# Side-chain mutations in a minibinder against dephospho-CoA kinase

The surface in question, on dephospho-CoA kinase from Ectothiorhodospiraceae, is built from several helices and the loops beside them, and mixes charged side chains with hydrophobic ones. The binder is a 70-residue miniprotein with two helices. All structures and outcomes here are computational predictions, untested by experiment.

Target sequence: MTTSSLPFCVGLTGGIGCGKSTVADAFAHHGIDIIDADLMAREVVKPGTPGLDALIDRFGKGILNPEGALDRQALRTQIFADPKAREQLESILHPLIWTAMRAAHAEVKSPYCIMAIPLLIESGNLNRVNRILVVDCPPELQIQRAMQRDHASREHIEAVLAAQASRKQRLAAADDVLDNSGSHQDLQTKISQLHQQYLQSAALHA

Starting binder: ESKFERIMKNASKRFNLLFKAIQKLDKEEKKKSSSSSSDDVEDFERFIDMLFFELIIFMFLFLSFLRRNQ

Each candidate is made from the best design so far, called the reference, and compared with it. The starting binder is the first reference, and it has no reliably modelled position on the target.

## M8→F and M59→W

With M8→F in helix 1 and M59→W in helix 2, the binder is predicted to bind about as well as the reference. Both methionines become aromatic, but neither design can be placed with confidence, so there are no contacts to compare. The starting binder remains the reference.

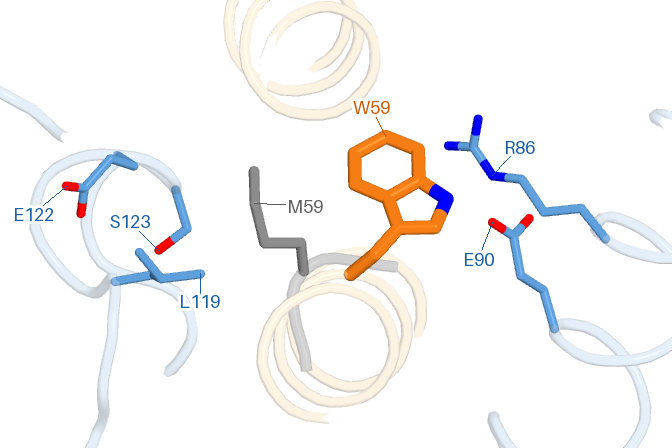
M59→W near target R86, E90 and L119, with the old side chain gray, the new one orange and target residues blue. Each close-up shows one of several predicted models, with close polar atoms joined by dashes; the text follows the consensus of the predictions, so the two can differ.

## F52→D and F53→D

With F52→D and F53→D in place, the binder plausibly binds worse, going by the prediction. Adjacent aromatic rings on helix 2 become small acids. Losing hydrophobic surface may be the cost, but neither design has a dependable pose to show it. Both mutations are dropped.

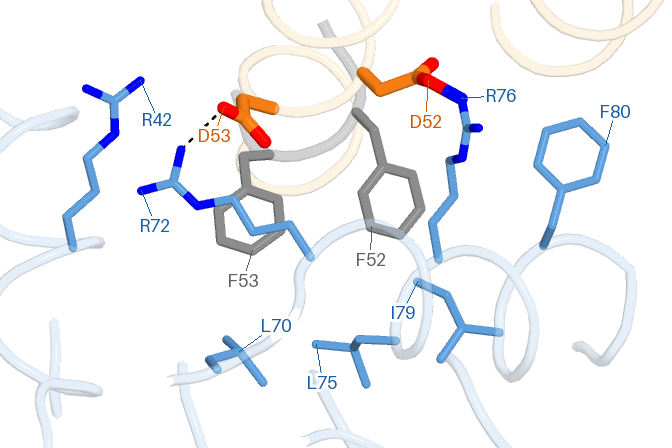
F52→D and F53→D near target R42, R72, L75 and R76.

## F53→I

F53→I seems to help predicted binding greatly. Where the phenylalanine version has no settled placement, the binder now docks, with I53 against target D38, R42 and R72. These residues are charged, but their side chains also offer carbon surface, which a compact, branched isoleucine may fit better than a broad ring. This candidate becomes the reference.

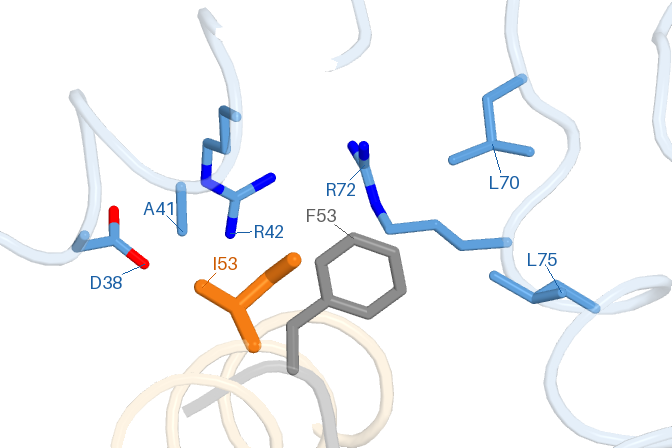
F53→I among target D38, R42 and R72.

## E29→G and D49→N

E29→G and D49→N make the binder hold the target far more loosely in the model. In the reference, binder E29 on helix 1 hydrogen-bonds to target Q73 and forms a salt bridge with R76, while binder D49 on helix 2 pairs with target R42 and R72. The mutations remove both negative charges, and the pose becomes uncertain. Lost charge pairing is a likely cause, though neither mutation can be blamed alone. Neither is kept.

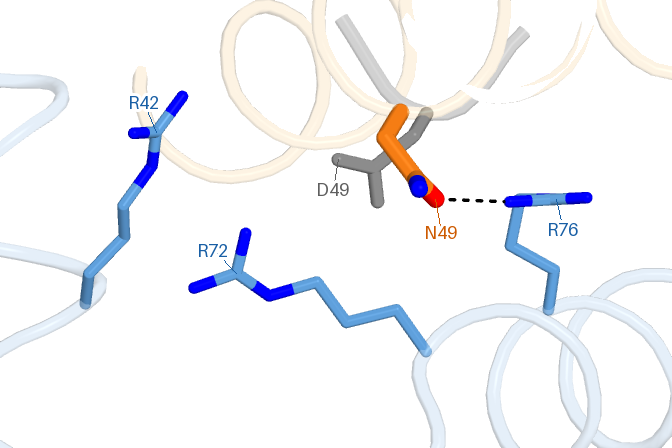
D49→N beside target R42, R72 and R76.

## D26→N and I48→T

Carrying D26→N and I48→T, the binder is expected to bind much worse. Binder D26 on helix 1 forms a salt bridge with target R76 and touches F80, and binder I48 on helix 2 leans on the same arginine. Asparagine lacks the charge, and threonine is smaller and more polar. Together they may loosen the hold around R76, and no clear pose survives. The reference stays.

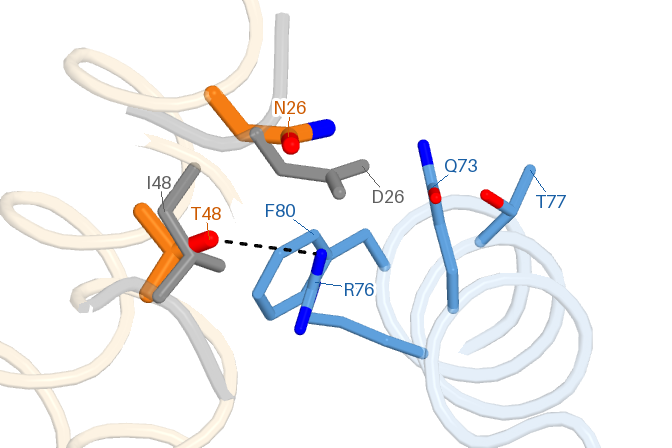
D26→N and I48→T near target Q73, R76 and F80.

## I57→W

I57→W appears to hurt computed binding severely. Binder I57, on helix 2, nestles against target A37, D38, A41 and P118. Such short side chains let a helix come close, probably too close to leave room for tryptophan. The candidate cannot be placed reliably and is discarded.

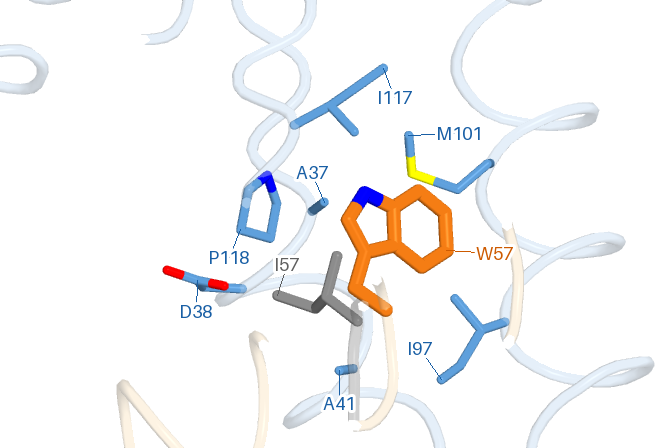
I57→W near target A37, D38, A41 and P118.

## E28→Y

E28→Y gives a binder predicted to attach far more weakly. Binder E28 on helix 1 hydrogen-bonds to target H156. Tyrosine can also form hydrogen bonds, but it is neutral and its hydroxyl sits at the end of a rigid ring, so it may miss the histidine. That single contact hardly explains why the whole pose becomes doubtful. E28 stays.

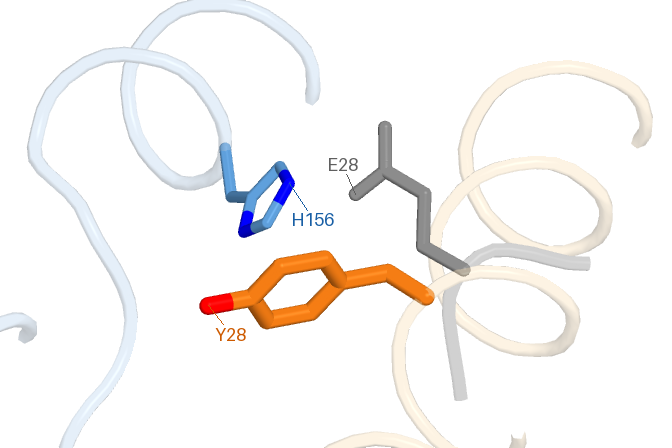
E28→Y beside target H156.

## I57→G and L61→W

With I57→G and L61→W on helix 2, modelled binding is much worse. Glycine removes the side chain that meets target A37, D38, A41 and P118, and tends to destabilize helices. Tryptophan adds bulk where binder L61 lies against target I117 and S123 and makes a backbone hydrogen bond to N125. A gap, crowding or both could explain the loss of a trustworthy pose. The pair is rejected.

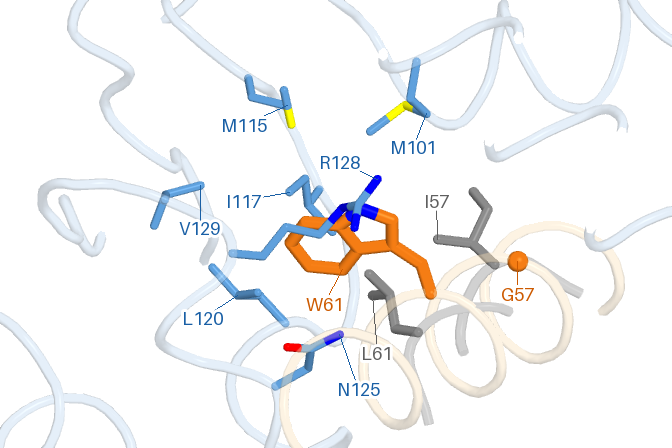
I57→G and L61→W laid onto the reference pose, near target I117, L120 and N125.

## F44→M and E54→I

F44→M and E54→I together seem to do great harm to predicted binding. On helix 2, binder F44 rests on target H156 and binder E54 on target P118. One mutation trades a flat ring for a flexible chain, and the other trades a long acid for a branched hydrocarbon. The docking becomes uncertain, and their separate effects are unknown. Neither is carried forward.

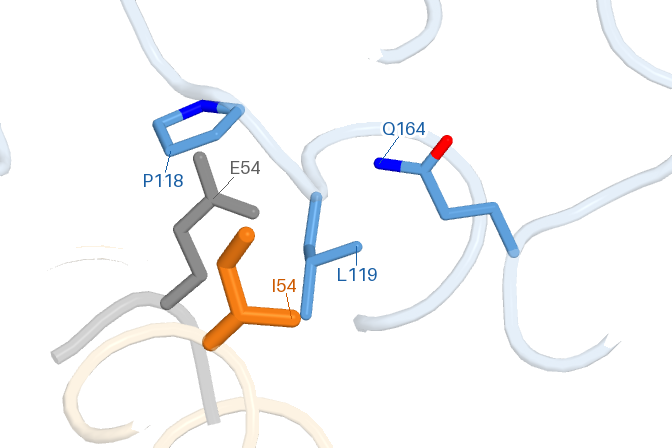
E54→I near target P118, L119 and Q164.

## L18→I

L18→I leaves the binder gripping the target far more loosely in the prediction. Binder L18 on helix 1 touches target A163, whereas the isoleucine version has no dependable placement. Isoleucine branches nearer the backbone and suits helices less well, which might disturb the packing, but the contacts do not account for so large a loss. Leucine stays.

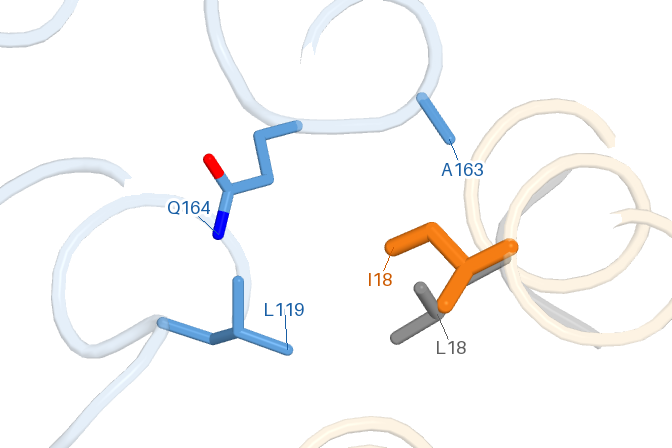
L18→I near target L119, A163 and Q164.

## E54→Y

With E54→Y in place, the binder is expected to bind far worse. The contact between binder E54 and target P118 gives way to an unresolved pose, even though aromatic rings often stack well on proline. Both replacements tried here are uncharged and bulkier near the backbone, so glutamate's charge or slender shape may matter, although only tyrosine is tested alone. The reference is unchanged.

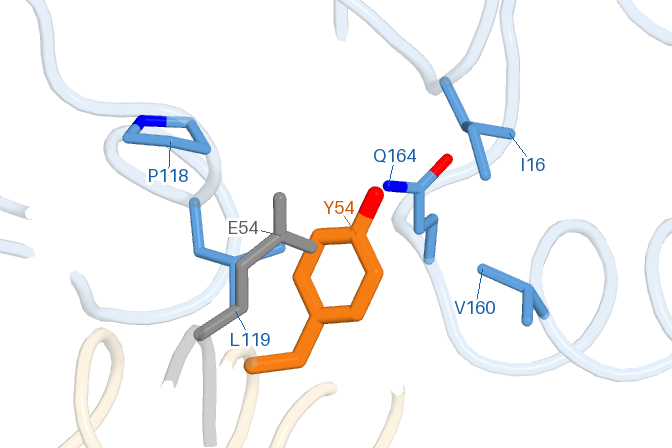
E54→Y near target I16, P118, L119 and Q164.

## F52→L

F52→L looks very damaging to computed binding. Binder F52 on helix 2 lies against target R72, L75 and R76, and with leucine the binder has no firm placement. Leucine is still hydrophobic, so the site probably needs the ring's size or its flat face, which can suit neighbouring arginines. This also fits the earlier decline with aspartate at 52 and 53. F52 stays.

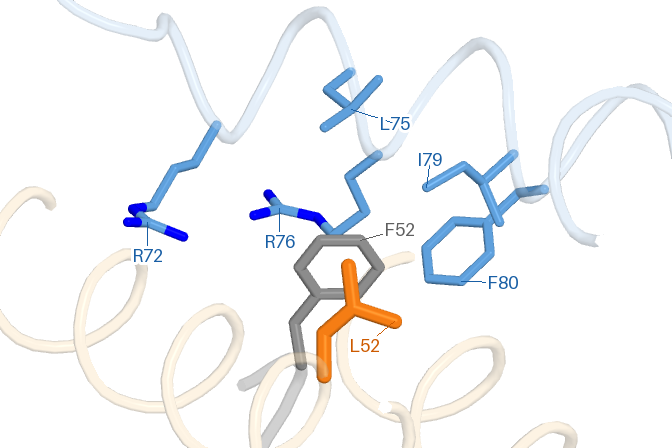
F52→L beside target R72, L75 and R76.

## M50→K

M50→K on this binder is predicted to tighten binding greatly. Binder M50 on helix 2 simply touches target D150, while K50 forms a salt bridge with it. Lysine keeps a long, flexible chain and adds a complementary charge, which probably drives the gain. Elsewhere, binder M59 and L63 gain contact with target R86 and H94 respectively, and binder R67 loses its salt bridge to target E90. This candidate is the new reference.

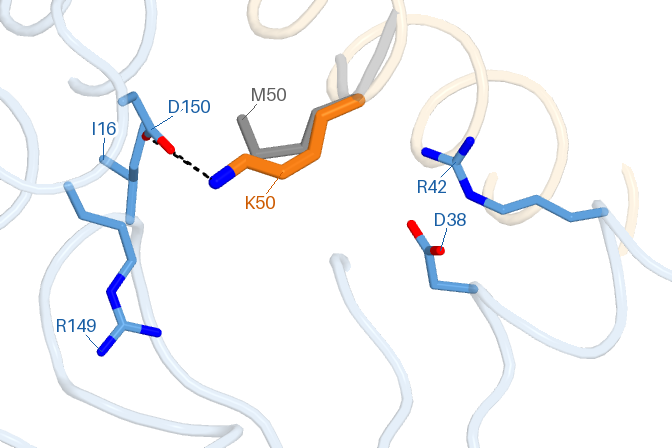
M50→K near target R149 and D150.

## L51→I

With L51→I, the binder plausibly binds worse, according to the model. Either side chain on helix 2 touches target V160, but the surrounding interface shifts. Binder Q23 gains a hydrogen bond to the backbone of target F80, and binder L25 and F47 reach target A159 and V160 respectively. Meanwhile, binder E28 loses its bond to target H156, and binder E29 loses its links to target Q73 and R76. Those polar losses apparently outweigh the gains, and L51 is retained.

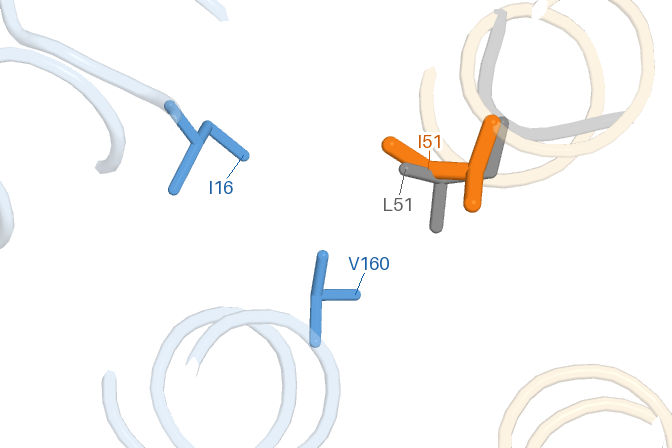
L51→I near target I16 and V160.

## L25→F and F58→L

L25→F and F58→L seem to help predicted binding. On helix 1, binder L25 touches only target H156, whereas F25 also covers A159 and V160. On helix 2, the smaller L58 keeps the contacts that F58 makes with target L119, E122 and S123. Binder L18 loses touch with target A163, and binder I57 with target A41. The wider reach of F25 is an appealing explanation, but neither mutation is tested alone. Both are kept.

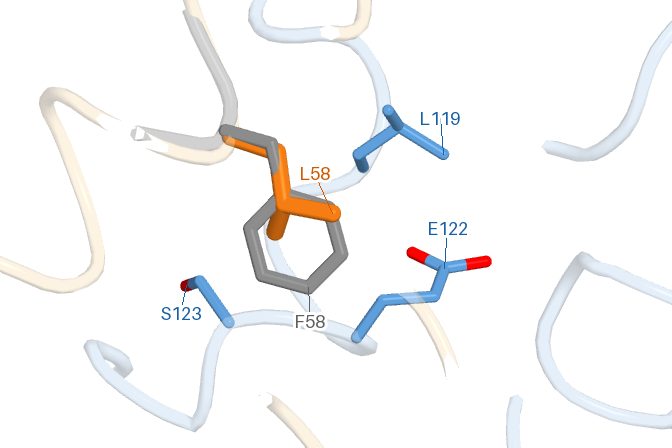
F58→L beside target L119, E122 and S123.

## The resulting design

The best design carries L25→F, M50→K, F53→I and F58→L. It has a confidently modelled interface and is predicted to bind far better than the starting binder.

Final binder: ESKFERIMKNASKRFNLLFKAIQKFDKEEKKKSSSSSSDDVEDFERFIDKLFIELIILMFLFLSFLRRNQ

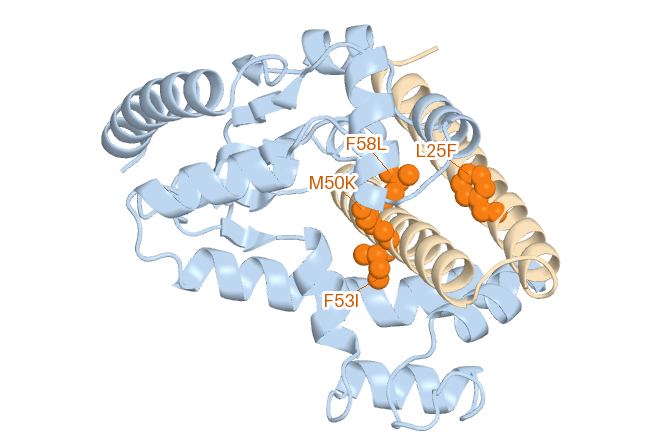
The whole final complex, with the target pale blue, the binder pale orange and the side chains that differ from the start as orange spheres.

## What this target wants from a binder

The predictions favor a hydrophobic face on binder helix 2 with closely matched shapes: compact isoleucine at 53 against target D38, R42 and R72, an aromatic ring at 52 against target R72, L75 and R76, isoleucine at 57 near target A37 and P118, and leucine at 51 on target V160. Binder F25 and L58 are favored as a pair.

Around that face, they favor complementary charges. Lysine at binder position 50 pairs with target D150, even with target R149 close by. Acids at binder positions 26, 29 and 49 meet target R42, R72 and R76, though the evidence for them comes from double mutations. Glutamate is also preferred over the alternatives tried at binder positions 28 and 54.

The predictions argue against stripping those acids, placing bulky aromatics at 28, 53, 54 or 57, and shrinking the ring at 52. Even swapping leucine for isoleucine, at 18 or 51, is predicted to weaken binding, so a similar side chain is not necessarily a safe substitute on this surface.